Biochemist: The target is the secreted protein suppressor for copper-sensitivity C, and the binder is an 89-residue minibinder.

Target sequence: MKYMIVLLLALFSTLSMAQETAPFTPDQEKQIENLIHTALFNDPASPRIGAKHPKLTLVNFTDYNCPYCKQLDPMLEKIVQKYPDVAVIIKPLPFKGESSVLAARIALTTWRDHPQQFLSLHEKLMQKRGYHTDGSIKQAQQKAGTTASDAG

Starting binder: EEELEEAFENLIQTVFLESGGIAVEYDGEEYIAEEVQIYEKDDDDDIYAAVRFKLKNMDGDDDYLYLVFRLTSNDIEPIISEEEIELVD

A model of the two together, with the target as the first chain:
């Protein structure tokens, strides 16, 4: 009889829901909301483009292999070009395989070490149709341009 | 044509409503995407997508922010507006 497998799945499901519904106090909920807000909007490790002191900030959770992300990216760049009070924060959340992880790591490292090169690299990574390979990521780095003078 | 309009609607809805792919802060306050409407104007052939944002944790009706995207034959043009936009219910 396969009822033991069904019972185990049911127990796992109810346990997960019970953990998910555990109550937070109002003070704990506010602390969690403040931590999330800081992580979203005030994290210097996240790349930024556009206004330095924005009135409007858009946080873009993205993946360099995601077709929707590739279509959205130029729309967001146009927003910051057209509206001087707008900034975009780019948060790579790689979910489309190993080359998404590699592209995200390289983009974040470029922001950390050579922030002036980030936007050009980001654009080249998004402009490639389809999935990245190690080769296409290196090609994006080369097309974005790196010289000794760019890093200082 | 009609496939392009459907792809445009799916992009805007997926990005702003379904995936949680865009978080918004305006004037120090966090906003939540609430609604997307696709519309046309009487005097042009362009398609518009209006994303309406509401202040997080607030019931006020006057605190909406709109991001509007205009789909032309060659481009998607963004428009930012604090003014109420006519939405077809």
């Amino acid at each position: 009889m396969k009822y033991m497998i069904v019972l185990l799945l049911a127990l796992f499901s109810t346990l997960s829901m019970a953990q998910e519904t555990a109550p937070f106090t109002p003070d704990q909920e506010k602390q969690i909301e403040n931590l999330i807000h800081t992580a979203l909007f005030n994290d210097p490790a996240s790349p930024r483009i556009g206004a330095k002191h924005p009135k409007l900030t858009l946080v873009n959770f993205t993946d360099y292999n995601c077709p929707y992300c590739k279509q959205l990216d130029p729309m967001l760049e146009k927003i910051v070009q057209k509206y001087p009070d707008v900034a975009v924060i780019i948060k790579p959340l790689p979910f489309k395989g190993e080359s998404s992880v590699l592209a995200a790591r390289i983009a974040l490292t470029t922001w950390r070490d050579h922030p002036q090169q980030f936007l050009s690299l980001h654009e080249k990574l998004m402009q490639k149709r389809g999935y990245h390979t190690d080769g296409s990521i290196k090609q994006a780095q080369q097309k974005a341009g790196t010289t000794a003078s760019d890093a200082g | 044509e009609e496939e392009l309009e459907e792809a445009f609607e799916n992009l805007i809805q997926t990005v702003f409503l379904e995936s949680g792919g865009i978080a918004v802060e305006y004037d120090g306050e966090e906003y939540i995407a609430e609604e997307v409407q696709i519309y046309e104007k009487d005097d042009d052939d362009d398609i518009y997508a209006a994303v309406r944002f509401k202040l997080k944790n607030m019931d006020g009706d006057d605190d909406y922010l709109y991001l509007v995207f205009r789909l032309t034959s060659n481009d998607i043009e963004p428009i930012i507006s604090e003014e109420e936009i006519e939405l077809v219910d």

Where does the binder sit?

Structural biologist: Its first strand pairs with the target strand running from Thr57 to Phe61. Its side chains reach target Leu56 and Leu58, a helical face bearing Leu72, Met75 and Ile79, and a patch at His37 and Phe41. All structures and binding outcomes here are computed predictions, not measurements.

Biochemist: Binder Tyr26 rests against target Lys55 and Leu56, and binder Asp75 forms a salt bridge with target Lys78. Does Y26E/D75W make the association less stable?

Structural biologist: Yes, it is predicted to be far less stable, so the starting design remains the incumbent, our best so far. No reliable pose emerges from which to read new contacts. Losing aromatic packing, the salt bridge or both could be responsible.

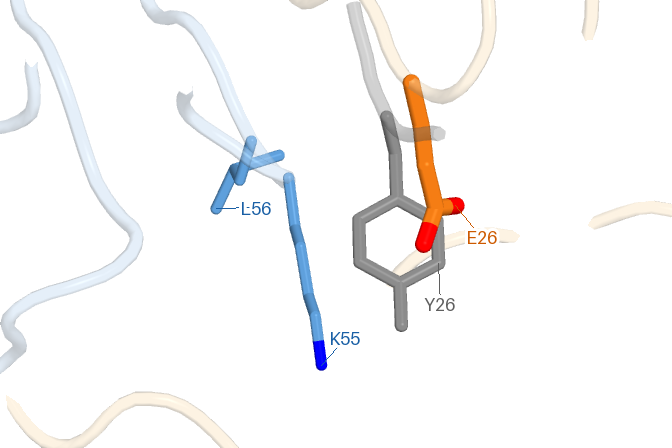
Y26E beside target Lys55 and Leu56, with the old side chain gray, the new one orange and target residues blue. Only one of the repeated predictions is pictured each time, with dashes for its possible hydrogen bonds; the text goes by what most predictions agree on, which may be fewer bonds.

Biochemist: Binder Glu25 hydrogen-bonds to target His37, touches Phe41 and pairs backbones with Thr57. Binder Ile80 contacts target Leu56, Ile79 and Tyr83, with a backbone hydrogen bond to the last. Which binds more strongly, E25D/I80P or the incumbent?

Structural biologist: The incumbent, by prediction. Binder Asp25 keeps the same contacts, but Pro80 retains only the packing against target Tyr83. Proline lacks an amide hydrogen and suits strands poorly, which may explain the decline, though neither replacement is tested alone.

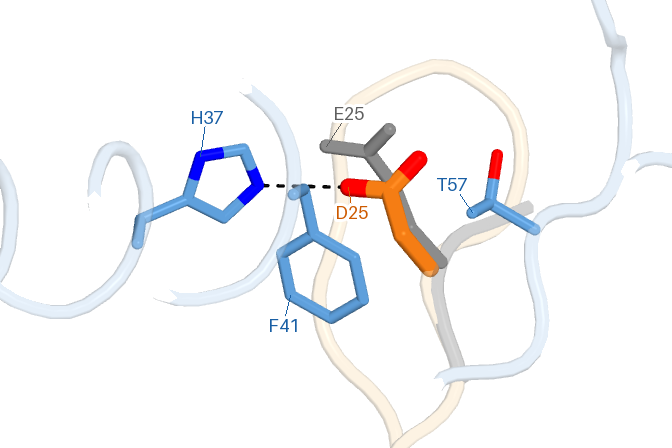
E25D with target His37, Phe41 and Thr57.

Biochemist: Binder Phe69 lies against target Met75 and Ile79, and binder Ile80 still meets target Leu56, Ile79 and Tyr83. How would a design carrying F69L/I80N fare?

Structural biologist: Likely far worse than the incumbent, which stays. The binder cannot be placed with confidence. Polar asparagine may be a poor match for that hydrophobic patch, but its effect cannot be separated from the leucine's.

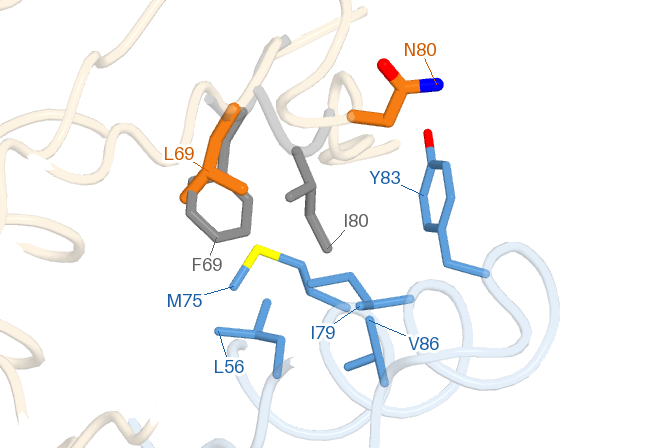
F69L/I80N with target Leu56, Met75, Ile79, Tyr83 and Val86.

Biochemist: Binder Asp59, in a loop, has no lasting target contact, while Pro78, in the fifth strand, touches target Lys78 and Ile79. Does D59K/P78L destabilize the association?

Structural biologist: No, the modelled association becomes far more stable, and this design is the new incumbent. Binder Leu78 nestles against target Leu56, Ile79 and Tyr83, and its backbone hydrogen-bonds to that tyrosine. Binder Lys59 only grazes target Glu33. Leucine plausibly offers more hydrophobic surface and a backbone better suited to a strand, although the gain belongs to the pair.

The pose also shifts. Binder Ala49 and Val51 reach target Met75, binder Glu30 takes over from Glu25 in bonding to target His37, and binder Thr14 and Val15 lose their packing.

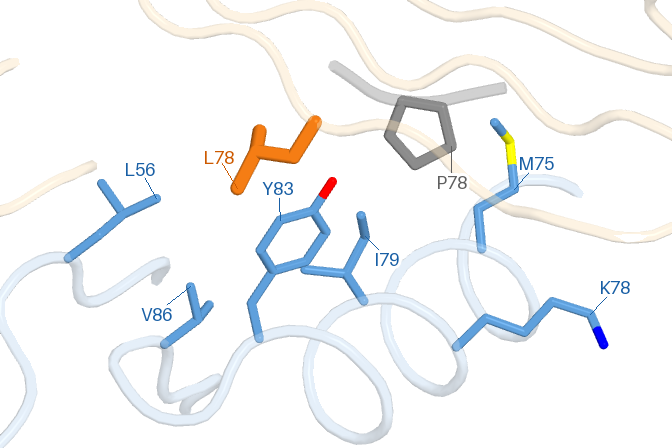
P78L among target Leu56, Lys78, Ile79 and Tyr83.

Biochemist: Binder Glu2 and Leu4, early in the helix, make no consistent contact. How does E2S/L4I rank against the incumbent?

Structural biologist: They look equivalent in predicted binding, so the pair is not kept. The pose moves and binder Ile12 meets target Phe61, but neither new residue engages the target, which may be why little changes.

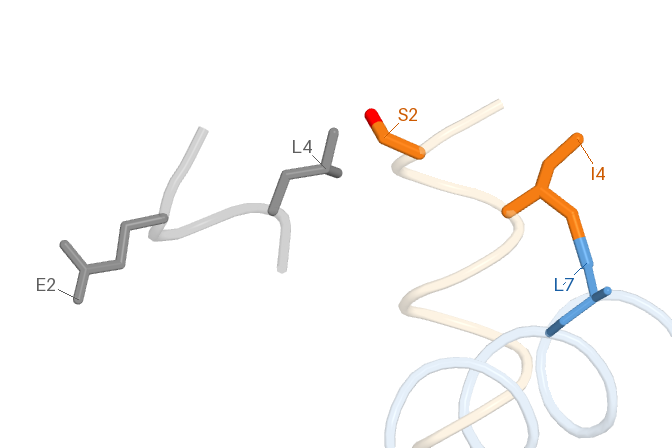
E2S/L4I with target Leu7, the old binder laid onto the new pose.

Biochemist: Binder Phe69, in the fourth strand, now contacts target Leu58, Leu72, Leu76 and Ile79, while binder Leu4 has no regular partner. Were the binder to carry L4I/F69I, how would it fare?

Structural biologist: Likely better, and it becomes the incumbent. Binder Ile69 sits against target Met75 and Ile79, while binder Ile4 stays off the interface. Elsewhere, binder Ile12 gains target Phe95, binder Phe16 gains target Cys69, and the backbone of binder Gly20 bonds to target Tyr68. Binder Tyr26 and Val51 let go of target Lys55 and Met75, respectively.

A smaller hydrophobic residue at 69 may let the surfaces settle together differently. The neutral result with E2S/L4I points toward that position without proving it.

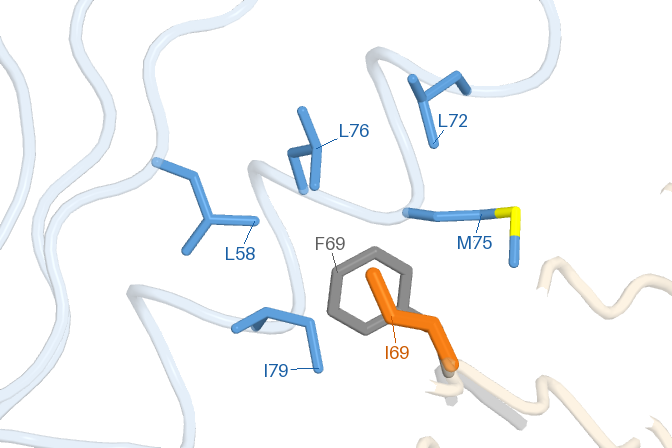
F69I with target Leu58, Leu72, Met75, Leu76 and Ile79.

Biochemist: Binder Glu1 has no stable contact, and Val51, in the third strand, just brushes target Tyr68, Leu72 and Met75. Does E1M/V51I make the association less stable?

Structural biologist: No, predicted stability is about the same, and the incumbent stays. Binder Ile51 packs against target Leu72 and Met75, while binder Met1 remains free. The added packing brings no evident benefit, and the contacts do not say why.

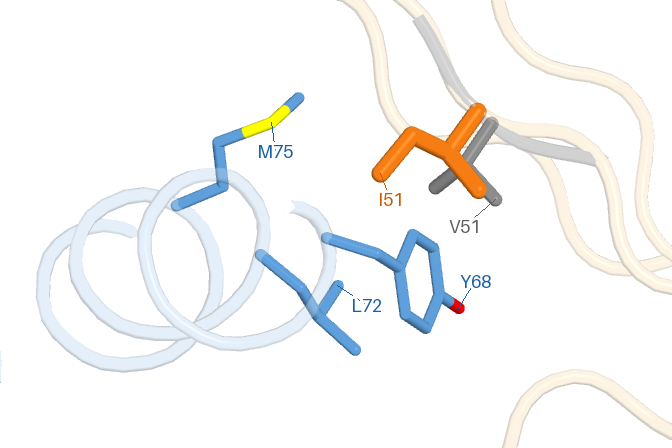
V51I with target Tyr68, Leu72 and Met75.

Biochemist: Neither Glu2 nor Glu5 in the binder's helix holds on to the target. Which binds more strongly, E2S/E5L or the incumbent?

Structural biologist: Neither, in the predictions, so the incumbent stands. Both new side chains remain outside the interface, and the small gains and losses of packing elsewhere may offset each other.

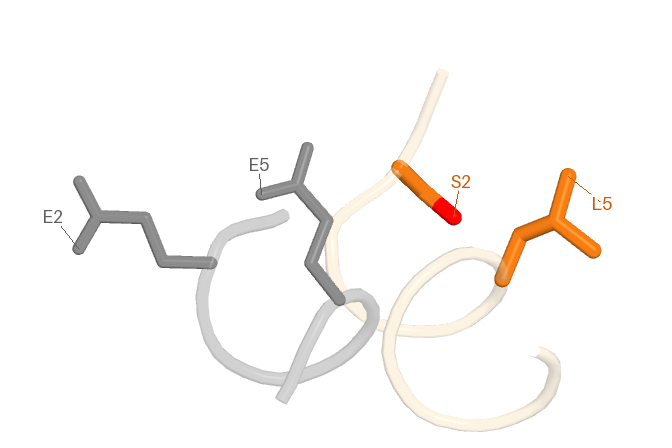
E2S/E5L, the old binder laid onto the new pose, with no target residue close enough to draw.

Biochemist: Binder Val15 now lacks a steady partner, while Glu30, in the second strand, hydrogen-bonds to target His37 and leans on both it and Phe41. How would V15L/E30I fare?

Structural biologist: Likely on par with the incumbent, and it is not adopted. Binder Leu15 finds no partner, and Ile30 keeps the packing without the hydrogen bond. Binder Glu25 bonds to target His37 instead, perhaps compensating.

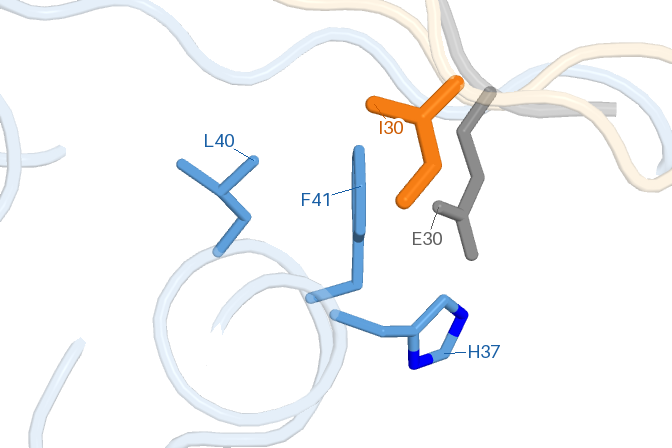
E30I with target His37, Leu40 and Phe41.

Biochemist: E6K/E30I changes that same glutamate facing target His37 and Phe41, along with binder Glu6, which has no persistent contact. Is the association less stable?

Structural biologist: No, computed stability is much the same, leaving the incumbent in place. Binder Lys6 is unengaged, Ile30 touches both target rings, and binder Glu25 again supplies the hydrogen bond. Position 30 apparently does not need a charge.

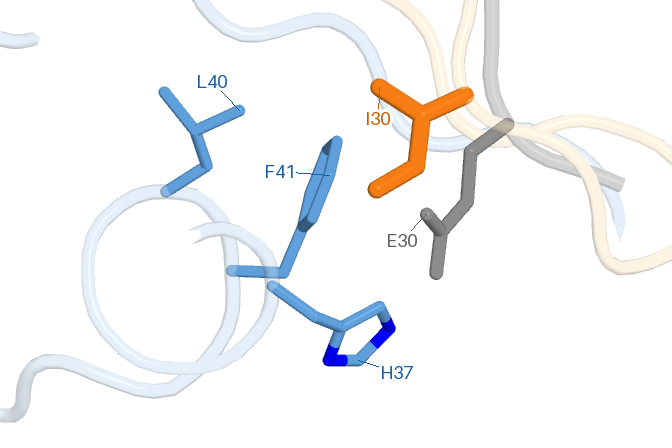
E30I beside target His37, Leu40 and Phe41.

Biochemist: Binder Glu9 touches target Phe95, and binder Leu67, in the fourth strand, lies on target Leu56 and Leu58. Rank E9D/L67Q against the incumbent.

Structural biologist: The incumbent is predicted to bind far more strongly and is retained. Binder Asp9 still touches target Phe95, but binder Gln67 holds neither leucine. The pose shifts, parting binder Gly20 from target Tyr68 and binder Phe53 from target Leu72. A polar amide is costly to bury among leucines, making Gln67 the likelier cause, though it is not isolated.

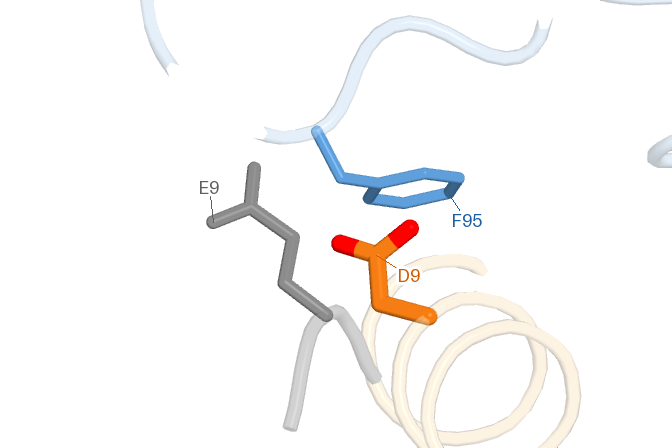
E9D with target Phe95.

Biochemist: Binder Glu34 has no regular contact, and Glu77 only skims target Ile79 and Tyr83. How would the binder fare with E34F/E77K?

Structural biologist: Likely level with the incumbent, which carries on. Binder Phe34 finds no partner, and Lys77 just grazes target Ile79, Lys82 and Tyr83. Such glancing contact may explain why reversing the charge matters so little.

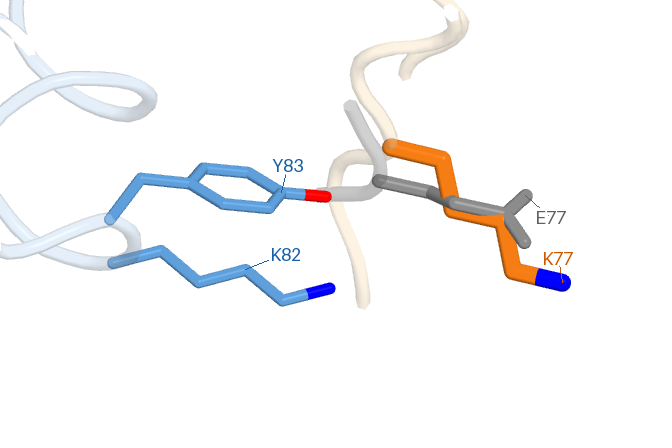
E77K with target Lys82 and Tyr83.

Biochemist: Binder Ile32, in the second strand, and Asp61, in a loop, both lack lasting contacts. Does I32F/D61A destabilize the association?

Structural biologist: No, it is expected to be about as stable, so neither replacement is kept. Binder Ile12 slips off target Phe95, but the new residues stay disengaged, presumably leaving them little influence.

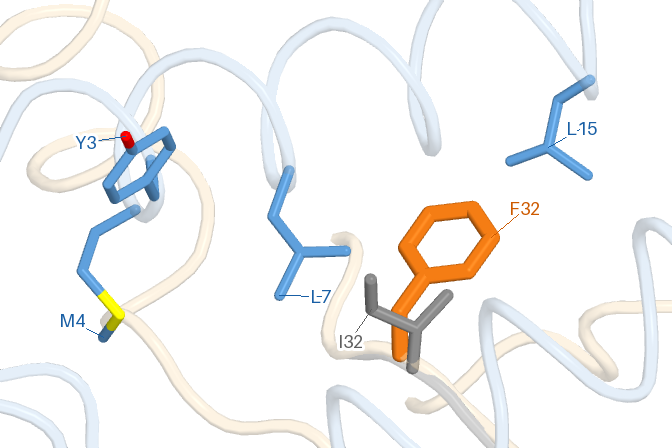
I32F with target Tyr3, Met4, Leu7 and Leu15.

Biochemist: Binder Gln13, in the helix, rests on target Phe95, while binder Ala33, in the second strand, has no consistent partner. Which binds more strongly, Q13I/A33I or the incumbent?

Structural biologist: The incumbent has the stronger predicted binding and stays. Binder Ile13 merely brushes target Leu93, and binder Ile33 gains no contact. In a shifted pose, binder Ile12 loses target Phe95 and binder Phe16 loses target Cys69. A beta-branched residue may unsettle the helix's fit, though Ile33 could also contribute.

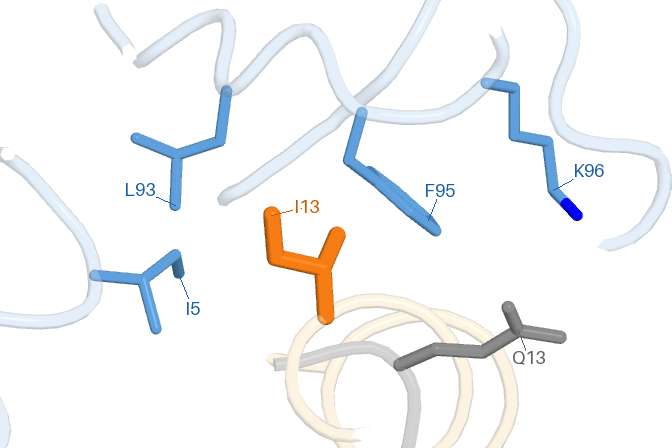
Q13I with target Leu93, Phe95 and Lys96.

Biochemist: Binder Ala23 touches target Val59 and pairs with its backbone, whereas binder Ala33 is off the interface. How would A23V/A33L fare?

Structural biologist: Likely on par, so the incumbent holds. The pose shifts, with binder Val23 packing against target Phe41 and binder Leu33 still uninvolved. The backbone bond to target Val59 survives, which may be why the larger side chain is tolerated.

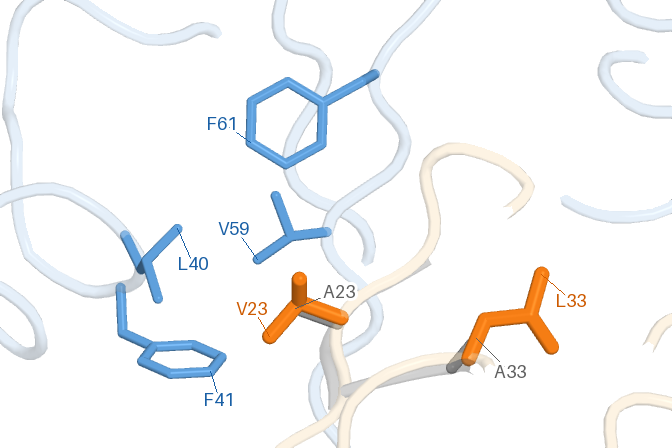
A23V/A33L with target Leu40, Phe41, Val59 and Phe61.

Biochemist: Binder Ile22 contacts target Asn60, and binder Ile69 contacts target Met75 and Ile79. Does I22M/I69L make the association less stable?

Structural biologist: No, modelled stability is about the same, and the incumbent remains. Binder Met22 meets target Leu58, while binder Leu69 keeps both of isoleucine's partners. Leucine seems acceptable here, which casts suspicion on the asparagine in F69L/I80N, although the surrounding sequence differs.

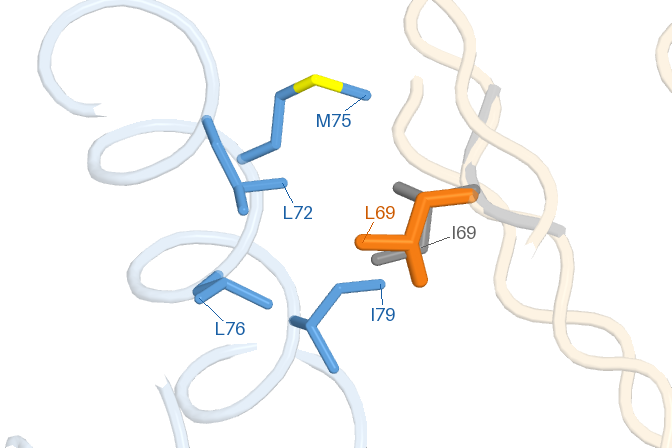
I69L with target Leu72, Met75, Leu76 and Ile79.

Biochemist: In the binder's helix, Ile12 lies against target Leu93 and Phe95, while binder Ser19 has no stable contact. How does I12M/S19V rank against the incumbent?

Structural biologist: Their predicted binding looks equivalent, so it is not adopted. Binder Met12 keeps only target Phe95, and binder Val19 stays free. Binder Glu9 gains target Lys96 and Tyr131, perhaps balancing packing lost by binder Gln13 and Leu67.

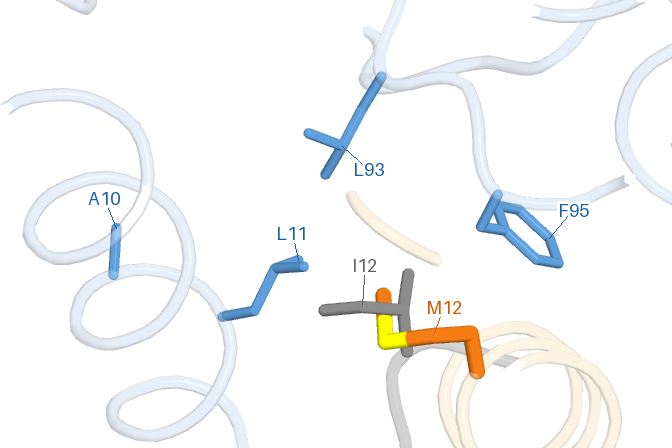
I12M with target Ala10, Leu11, Leu93 and Phe95.

Biochemist: Which design is best overall?

Structural biologist: The one carrying L4I/D59K/F69I/P78L. It is predicted to bind far better than the start, with a confidently modelled interface.

Final sequence: EEEIEEAFENLIQTVFLESGGIAVEYDGEEYIAEEVQIYEKDDDDDIYAAVRFKLKNMKGDDDYLYLVIRLTSNDIELIISEEEIELVD

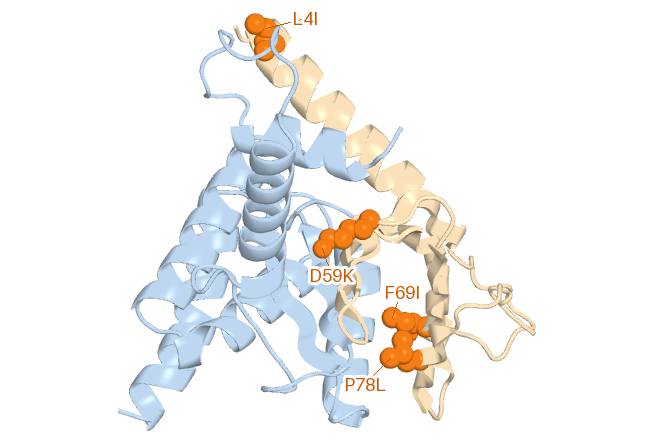
The whole final complex, with the target pale blue, the binder pale orange and side chains that differ from the start as orange spheres.

Biochemist: What does this target want from a binder?

Structural biologist: The predictions favor strand pairing flanked by hydrophobic packing. Binder Gly21, Ala23 and Glu25 pair backbones with target Phe61, Val59 and Thr57. Nonpolar side chains at binder 67, 69, 76, 78 and 80 cover target Leu56, Leu58, Met75, Ile79 and Tyr83, with leucine favored at 78 and isoleucine or leucine at 69. Binder Tyr26 also covers target Leu56, and binder Asp75 forms a salt bridge with target Lys82. The binder's helix gathers Glu9, Ile12, Gln13 and Phe16 around target Phe95, while either glutamate or isoleucine at binder 30 suits target His37 and Phe41.

Because the replacements come in pairs, the cautions are inferences. The predictions argue against polar residues at binder 67 or 80, proline at 78 or 80, giving up Tyr26 and Asp75 together, and disturbing the helix around Gln13. They show little reward for adding hydrophobic bulk where the binder does not meet the target.